# Substitutions in a nanobody against a DUF6817 protein

Target, a bacterial DUF6817 domain-containing protein: MTSPTFKQLTDYFIAAGANDVAHTKKSYIAHAIGVHNDLRAWGCSDELCRAAMFHSIYGTELFQDFTLPLEKRDEVAELIGERAERLAFWNCFMDRSTLDACAKRGTPPFIIRNRVTGEEAELSTEDFDDLCRIHLCDWLEQVARADHWDYRREAYRNMAERLGGIALESYDRVFASEPAV

Starting nanobody, numbered sequentially along the chain: QVQLVESGGGSVQAGGSLRLSCVASGDTSSLKIMGWFRQAPGKEREGVAALYSDGGVTYYADSVKGRFTVSLDNAKNTVYLQMNSLKPEDTALYYCAAREKLGLYTLLPENYQYWGQGTQVTVSA

Predicted starting complex, target first:
Amino acid sequence: MTSPTFKQLTDYFIAAGANDVAHTKKSYIAHAIGVHNDLRAWGCSDELCRAAMFHSIYGTELFQDFTLPLEKRDEVAELIGERAERLAFWNCFMDRSTLDACAKRGTPPFIIRNRVTGEEAELSTEDFDDLCRIHLCDWLEQVARADHWDYRREAYRNMAERLGGIALESYDRVFASEPAV
Amino acid sequence: QVQLVESGGGSVQAGGSLRLSCVASGDTSSLKIMGWFRQAPGKEREGVAALYSDGGVTYYADSVKGRFTVSLDNAKNTVYLQMNSLKPEDTALYYCAAREKLGLYTLLPENYQYWGQGTQVTVSA
């Protein structure tokens, strides 16, 4: 399978009508591109960067101004790959408190609850770590514009510490810009 | 066209274990999710456990968590259900199922296209 081009990814967003949607004081598509690019700067695989661009395409716990119909899941998986789509789906539908509990505990099993269905999934360590990468990077891309620095602060710190390396360095850099009280 | 054939059912006493197997044949490359369902007499068919066909994510009903494990052997196109600490309420006809499409619910029987014939599990007190 030939990997999709960046243009094919952005064309999908435009065709779906996502290009005129606002998100955290910028366009939704610009935010999605930002997360994609930030993960690439971390040295992450093309697969994970594709997942990052689509990380909220079905809507999330906090962002539902655009929601691609779930009948389109197979279409997205064909475009970005099955694993990338699975990670994007979980970023959209997870109950974030279950992710936060897993990041705090730090050891398997990594059990994440779907906030709509109540179903619980056990993720491999690799999938859990990549979900944390997407989720942390998503927040780091927007936190200064949101000016909501306390939102799940412990959880994002736990994810950064677990991931280490460039993820932790990026977390420290972004949070160093937090305004003093 | 996909065919699913279960095996491994039987009778055990409470606290015992059984391992169910489901061999998939035909055009299995299109399958996205495989799972186990069960139906006790007078009850609706319910999801027990499921996994993505690449084995990366698994799902369990609350009633079986910590006792049952679903797994996949890709070389044999076989999905397993290891059932430990069995209880009388686990008595049911167990079905293997598979689906080609993604969706929101993973353990909902109406989202599955292919079904095996079922294998009986009976757990006595």
């Amino acid at each position: 399978m030939t990997s999709p081009t960046f243009k094919q990814l952005t064309d999908y967003f435009i065709a779906a009508g996502a290009n005129d949607v606002a998100h955290t004081k910028k366009s939704y598509i610009a935010h999605a591109i930002g997360v994609h690019n930030d993960l690439r700067a971390w040295g992450c695989s093309d697969e994970l960067c594709r997942a990052a661009m689509f990380h909220s395409i079905y809507g999330t716990e906090l962002f539902q101004d655009f929601t691609l119909p779930l009948e389109k899941r197979d279409e997205v998986a064909e475009l970005i790959g099955e694993r990338a789509e699975r990670l994007a789906f979980w970023n959209c539908f997870m109950d974030r408190s279950t992710l936060d509990a897993c990041a705090k505990r730090g050891t398997p099993p990594f059990i994440i609850r779907n906030r709509v269905t109540g179903e619980e999934a056990e993720l491999s360590t690799e999938d859990f770590d990549d979900l944390c990468r997407i989720h942390l990077c998503d927040w780091l891309e927007q936190v200064a514009r949101a000016d909501h620095w306390d939102y799940r602060r412990e959880a994002y710190r736990n994810m950064a510490e677990r991931l280490g390396g460039i993820a932790l360095e990026s977390y420290d850099r972004v949070f160093a810009s937090e305004p003093a009280v | 066209q996909v065919q699913l054939v279960e095996s491994g059912g039987g009778s055990v006493q409470a606290g015992g274990s059984l391992r169910l197997s489901c061999v998939a044949s035909g055009d299995t490359s299109s399958l996205k999710i495989m799972g186990w369902f069960r139906q006790a007499p007078g009850k609706e068919r319910e999801g027990v456990a499921a996994l993505y066909s690449d084995g990366g994510v698994t799902y369990y009903a609350d009633s079986v968590k910590g006792r049952f494990t679903v797994s996949l052997d890709n070389a044999k196109n076989t999905v397993y259900l290891q059932m430990n600490s069995l209880k009388p309420e686990d008595t049911a006809l167990y079905y293997c199922a598979a689906r080609e499409k993604l969706g929101l619910y993973t353990l909902l029987p109406e989202n599955y296209q292919y079904w095996g014939q079922g294998t009986q599990v009976t757990v006595s007190a």

All structures here are computer models, and their binding effects are predictions rather than measurements.

## G56R and L102I

The first mutant combined G56R in CDR2 with L102I in CDR3, and its predicted affinity was much lower. In the parent, Gly56 made a backbone hydrogen bond to target Ser124, while Leu102 lay against target Arg73 and Asp74. The mutant could not be placed reliably, so neither substitution could be singled out.

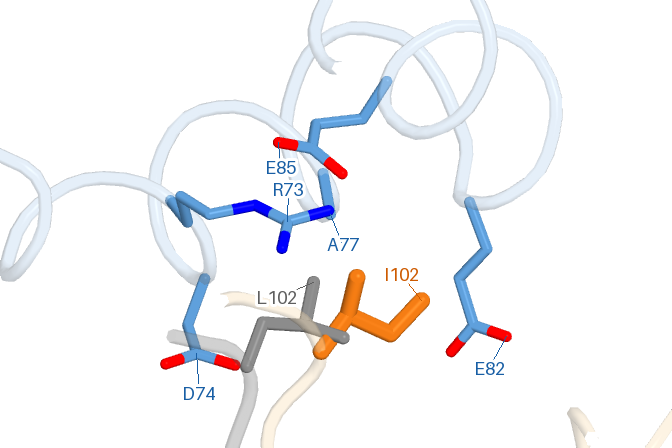
L102I, overlaid on the parent's pose near target Arg73 and Asp74, with the old side chain gray, the new one orange and target residues blue. The close-ups each come from a single predicted structure, whose polar contacts are dashed; only those that persist from model to model count as bonds in the text.

## G56T and L102R

G56T with L102R was predicted to impair binding severely. Thr56 traded the backbone bond to target Ser124 for a hydrogen bond to target Arg86. Arg102 formed salt bridges with target Asp74, Glu82 and Glu85, but approached the like-charged target Arg73, and binder Lys32 lost its bridge to Asp74. The new ion pairs apparently did not repay these costs.

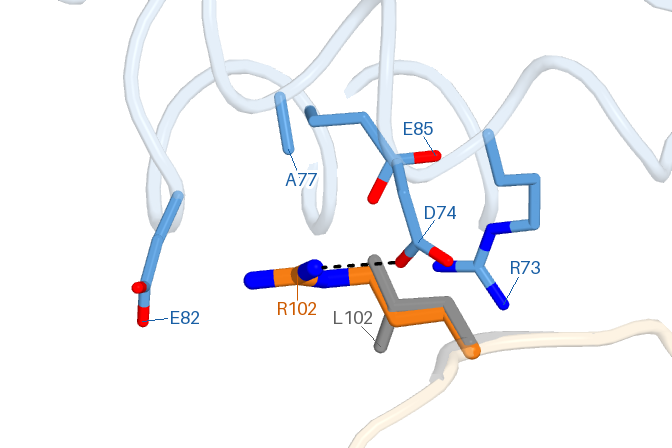
L102R among target Arg73, Asp74, Glu82 and Glu85.

## L102N and T106K

Predicted affinity fell sharply with the CDR3 substitutions L102N and T106K. The parent's Thr106 had hydrogen-bonded to target Glu119, an acid that might seem a natural partner for lysine. However, the mutant also replaced the hydrophobic Leu102 with a polar residue, and no dependable binding mode emerged.

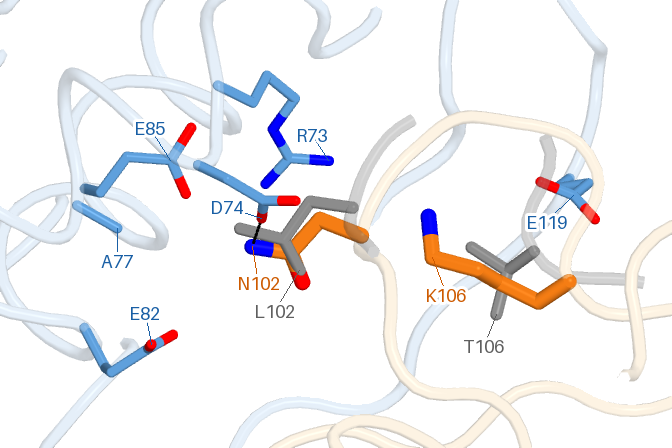
L102N and T106K, with target Arg73, Asp74 and Glu119.

## Y52R and E100D

Y52R in CDR2 and E100D in CDR3 were together predicted to be very harmful. Binder Glu100 had only grazed target Asp74, whereas Tyr52 hydrogen-bonded to target Arg73 and rested against target Arg86. An arginine between those positive charges could be repelled, although the mutant's placement was too uncertain to confirm this.

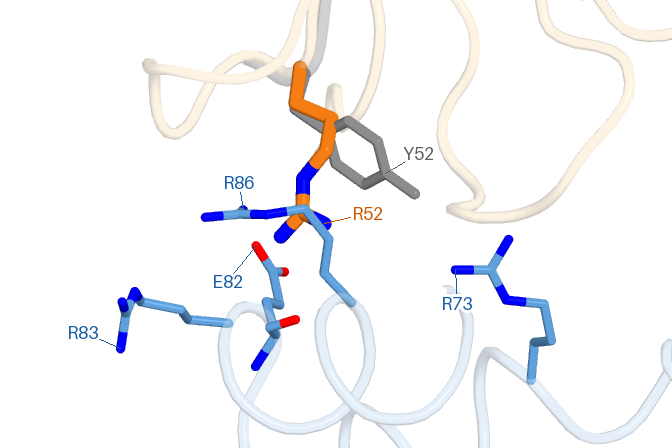
Y52R, overlaid on the parent's pose near target Arg73 and Arg86.

## G103N and Y105T

The CDR3 pair G103N and Y105T was predicted to be harmless, with no clear gain. Asn103 kept the hydrogen bond to target Arg73, which used the binder's backbone. Thr105 only brushed target Thr117, where the tyrosine had packed, suggesting that this ring was dispensable. The parent was retained.

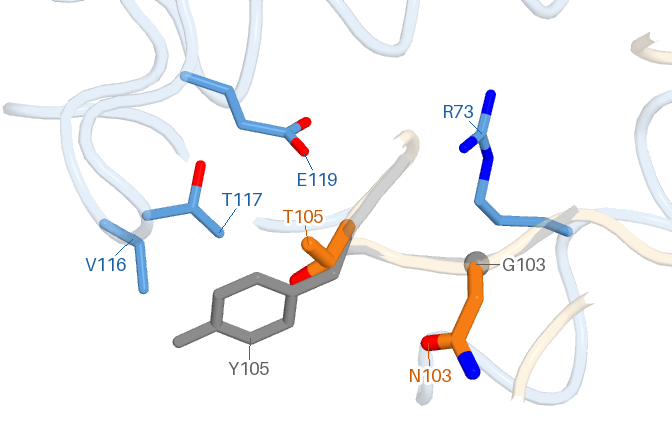
G103N and Y105T near target Arg73, Thr117 and Glu119.

## K101R and N111D

Predicted affinity was higher with K101R and N111D, both in CDR3. Binder Lys101 had scarcely reached target Asp74, but arginine, with its broad guanidinium group, formed a salt bridge there. Binder position 111 made no lasting contact before or after. Nearby, binder Tyr105 gained packing against target Glu119, and Leu104 lost it against target Val116.

The bridge may have helped, but the substitutions were not tested separately. This mutant became the parent.

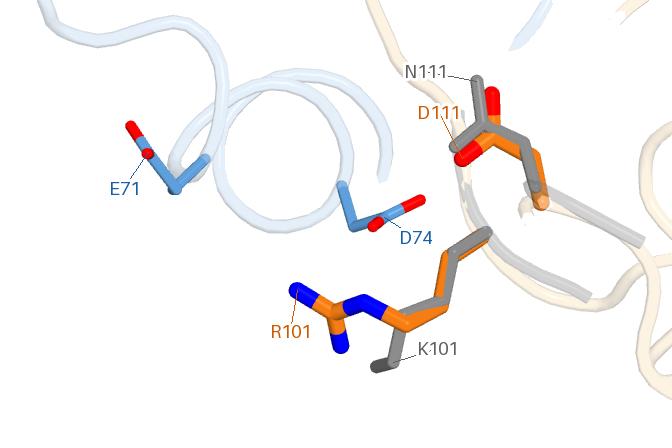
K101R and N111D, with target Glu71 and Asp74.

## R101I and L104R

Combining R101I and L104R in CDR3 was predicted to impair binding greatly. Ile101 could not maintain the salt bridge to target Asp74. The parent's Leu104 had nestled against target Leu70, Phe89, Phe93 and Thr117, while Arg104 lost both phenylalanines. A charged side chain probably suited this largely hydrophobic patch poorly.

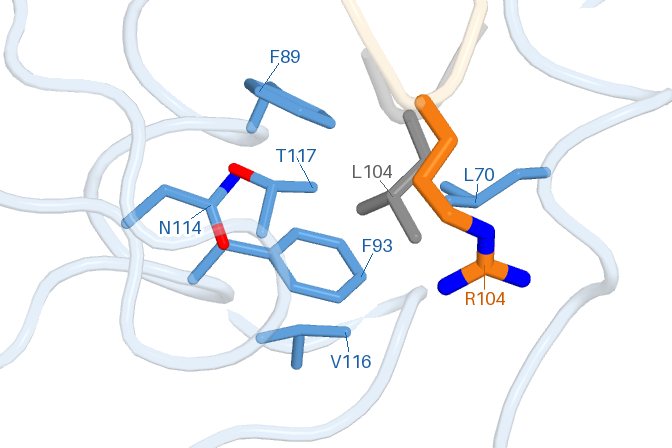
L104R beside target Leu70, Phe89, Phe93 and Thr117.

## S53R and T106G

S53R in CDR2 with T106G in CDR3 was predicted to improve binding. Neither serine nor arginine at binder position 53 touched the target consistently. Gly106 gave up threonine's side-chain hydrogen bond to target Glu119 but kept the backbone one. Binder Leu104 gained a backbone bond to target Asn114, while binder Val57 lost contact with target Ala121 and binder Tyr59 lost its hydrogen bond to target Trp90.

Glycine may have let the loop settle differently, though the contacts did not clearly explain the gain. Both substitutions passed into the new parent.

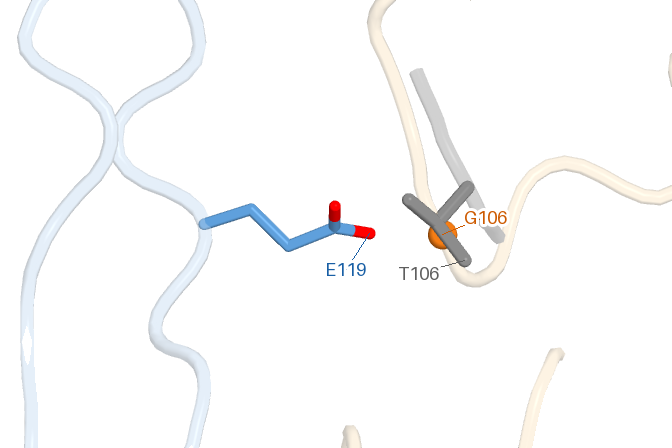
T106G next to target Glu119.

## D54Y and L104V

The mutant with D54Y in CDR2 and L104V in CDR3 had lower predicted affinity. Tyr54 lost aspartate's salt bridge to target Arg86, although binder Gly55 picked up a backbone bond to that arginine. The shorter Val104 packed only against target Leu70 and lost the bond to target Asn114. Either loss could have accounted for the decline.

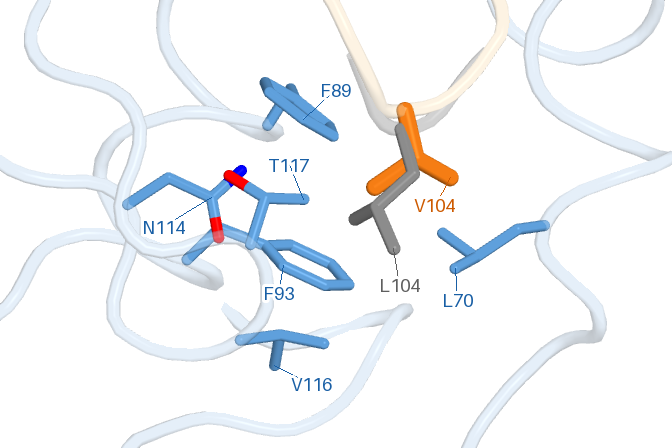
L104V near target Leu70, Phe89, Phe93 and Asn114.

## R101K and Y105K

R101K and Y105K in CDR3 left predicted affinity about the same. Arg101 only grazed target Asp74 in the current parent, and lysine did likewise. Lys105 lay against target Thr117 and Glu119 as tyrosine had, presumably using its long aliphatic stem. Neither substitution was carried forward.

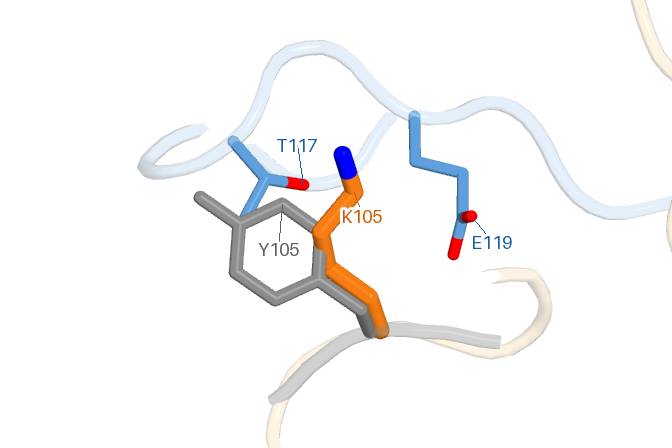
Y105K against target Thr117 and Glu119.

## G56H and L102G

G56H in CDR2 plus L102G in CDR3 was predicted to be highly harmful. The nanobody shifted on the target, and neither new residue held a stable contact. Gone were the backbone bond from binder position 56 to target Ser124 and the contacts of position 102 with target Arg73 and Asp74. These may have helped to hold the loops in place.

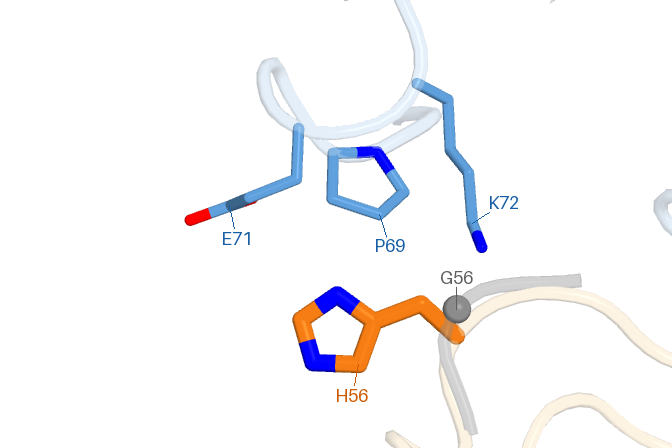
G56H near target Pro69, Glu71 and Lys72, with the parent overlaid on the new pose.

## Y52R and G103A

Predicted affinity was far lower when Y52R in CDR2 was paired with G103A in CDR3. No reliable complex was obtained. Binder Tyr52 and Gly103 had both hydrogen-bonded to target Arg73. Since position 103 had accepted asparagine earlier, charge repulsion at position 52 seemed the likelier cause, though alanine could not be cleared.

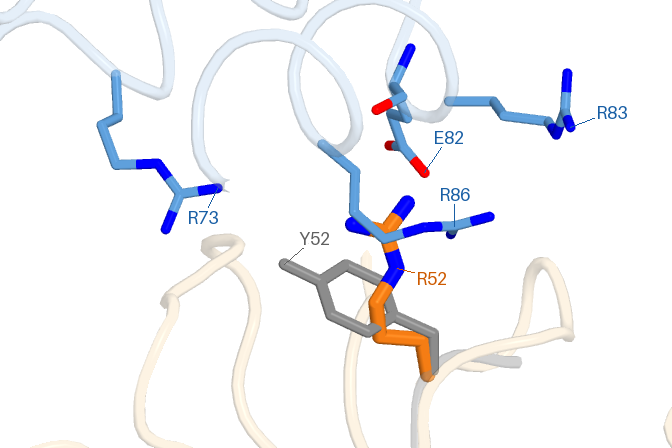
Y52R, superimposed on the parent's pose beside target Arg73, Glu82 and Arg86.

## V57I and G103F

Together, V57I in CDR2 and G103F in CDR3 were predicted to impair binding. Ile57 matched valine's packing against target Arg86, Trp90 and Leu123. Phe103 kept the backbone bond to target Arg73 and added contacts with target Leu70 and Glu71, but binder Leu104 lost its bond to target Asn114. The bulky ring may have disturbed its neighbour.

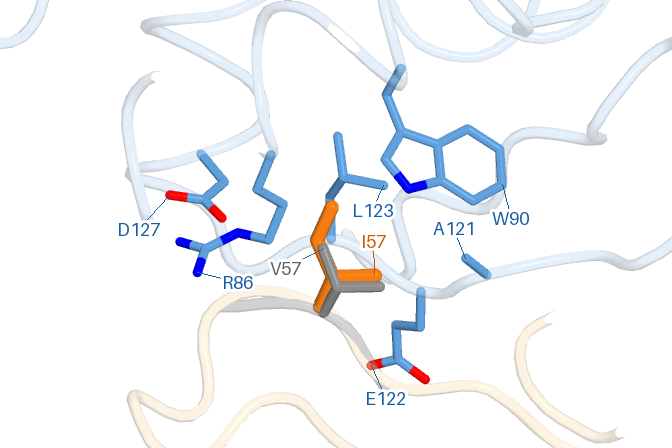
V57I against target Arg86, Trp90 and Leu123.

## L102A and Y105W

A large drop in predicted affinity followed L102A and Y105W in CDR3. The mutant had no convincing placement. Alanine would offer target Arg73 much less surface than leucine, and tryptophan might crowd target Thr117 and Glu119. Every mutant that replaced binder Leu102 had fared badly, but each carried another substitution too.

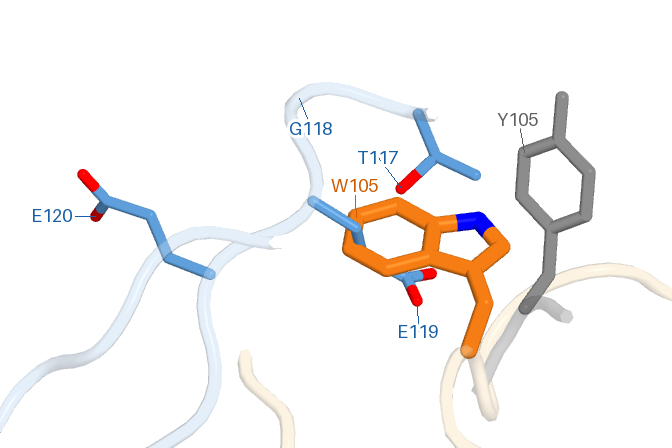
Y105W, overlaid on the parent's pose near target Thr117 and Glu119.

## D54L and L104Y

D54L in CDR2 with L104Y in CDR3 was predicted to be harmful. Leu54 lay against target Glu82 but could not form the salt bridge to target Arg86. Tyr104 kept target Leu70 and lost the rest of the patch, suggesting that shape mattered as well as hydrophobicity. New bonds from binder Gly55 to target Arg86 and binder Arg101 to target Asp74 evidently did not compensate.

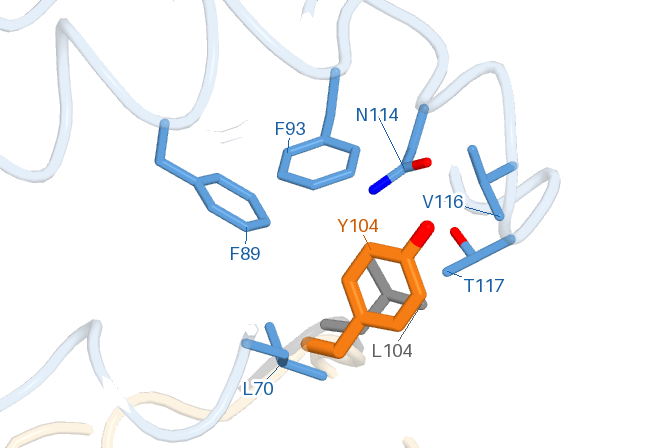
L104Y beside target Leu70, Phe89 and Phe93.

## Y59F and R101K

Y59F in CDR2 and R101K in CDR3 were predicted to leave binding essentially unchanged. Phe59 lost contact with target Glu119 but stayed against target Trp90 and Ala121, so the hydroxyl appeared unnecessary. Lys101 again only brushed target Asp74, while binder Lys32 regained a salt bridge to it. The parent was kept.

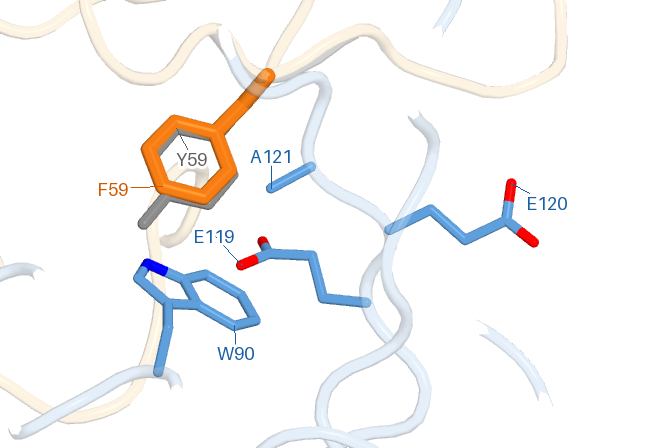
Y59F near target Trp90, Glu119 and Ala121.

## Y59N and G103A

With Y59N in CDR2 and G103A in CDR3, predicted affinity was much lower. The binding mode could not be established. Unlike phenylalanine, asparagine offered no ring to set against target Trp90, a plausible cause. Yet G103A had also appeared in an earlier poor mutant, so the blame remained uncertain.

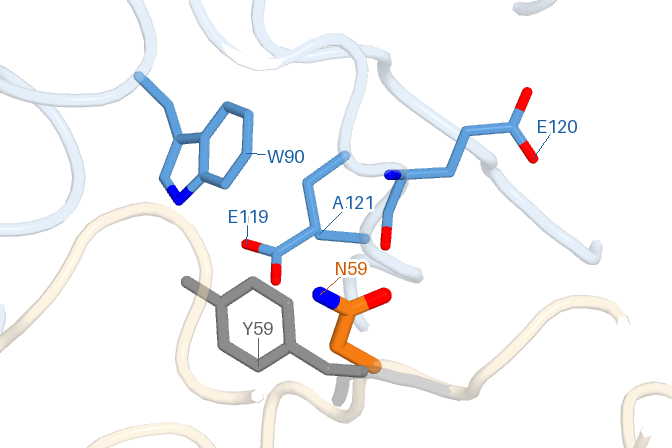
Y59N, overlaid on the parent's pose near target Trp90 and Ala121.

## K32A and D54S

K32A in CDR1 and D54S in CDR2 were predicted to impair binding severely. In the parent, Lys32 formed a salt bridge with target Glu82, and Asp54 with target Arg86. The mutant lacked both charges and found no trustworthy placement, consistent with these ion pairs helping to orient the nanobody.

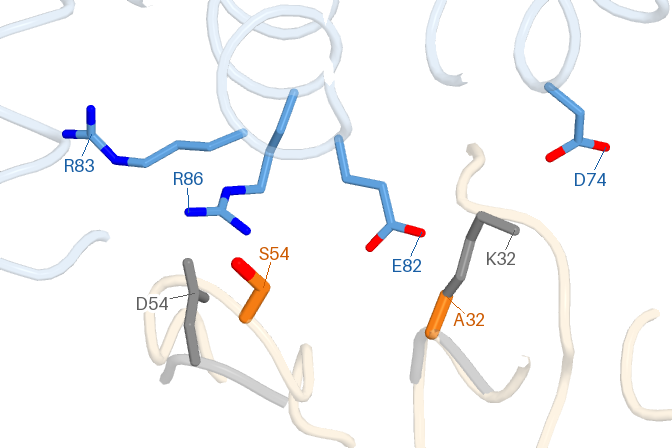
K32A and D54S, overlaid on the parent's pose near target Glu82 and Arg86.

## The resulting design

The best design carried S53R, K101R, T106G and N111D. Its modelled interface was confident, and its predicted affinity was much higher than that of the starting nanobody.

Final sequence: QVQLVESGGGSVQAGGSLRLSCVASGDTSSLKIMGWFRQAPGKEREGVAALYRDGGVTYYADSVKGRFTVSLDNAKNTVYLQMNSLKPEDTALYYCAARERLGLYGLLPEDYQYWGQGTQVTVSA

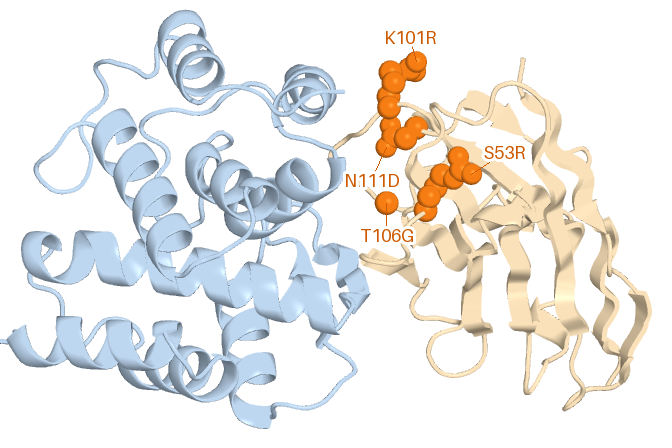
The whole final complex, with the target pale blue, the binder pale orange and side chains that differ from the start as orange spheres.

## What this target favored

Because substitutions came in pairs, preferences at single positions remain inferences. The predictions favored complementary charges along the target's helix, with binder Lys32 facing target Glu82 and binder Asp54 facing target Arg86. They also favored binder Tyr52 between target Arg73 and Arg86, an aromatic ring at binder position 59 against target Trp90, and compact Val57 nearby.

In CDR3, the predictions favored leucine at position 102, against target Arg73, and at 104, on the patch formed by target Leu70, Phe89 and Phe93. Backbone hydrogen bonds ran through every parent, from binder Gly56 and Thr58 to target Ser124 and Glu122, and from binder positions 106 and 107 to target Glu119. Glycine at 106 arrived in a helpful pair, as did Arg53, Arg101 and Asp111. Binder position 101 accepted lysine or arginine, and 105 tolerated threonine or lysine.

The predictions argued against replacing the binder's Gly56 or either key leucine, putting arginine at position 52, or removing the charges at 32 and 54. Added salt bridges or bulk brought no predicted benefit in mutants that lost the existing fit.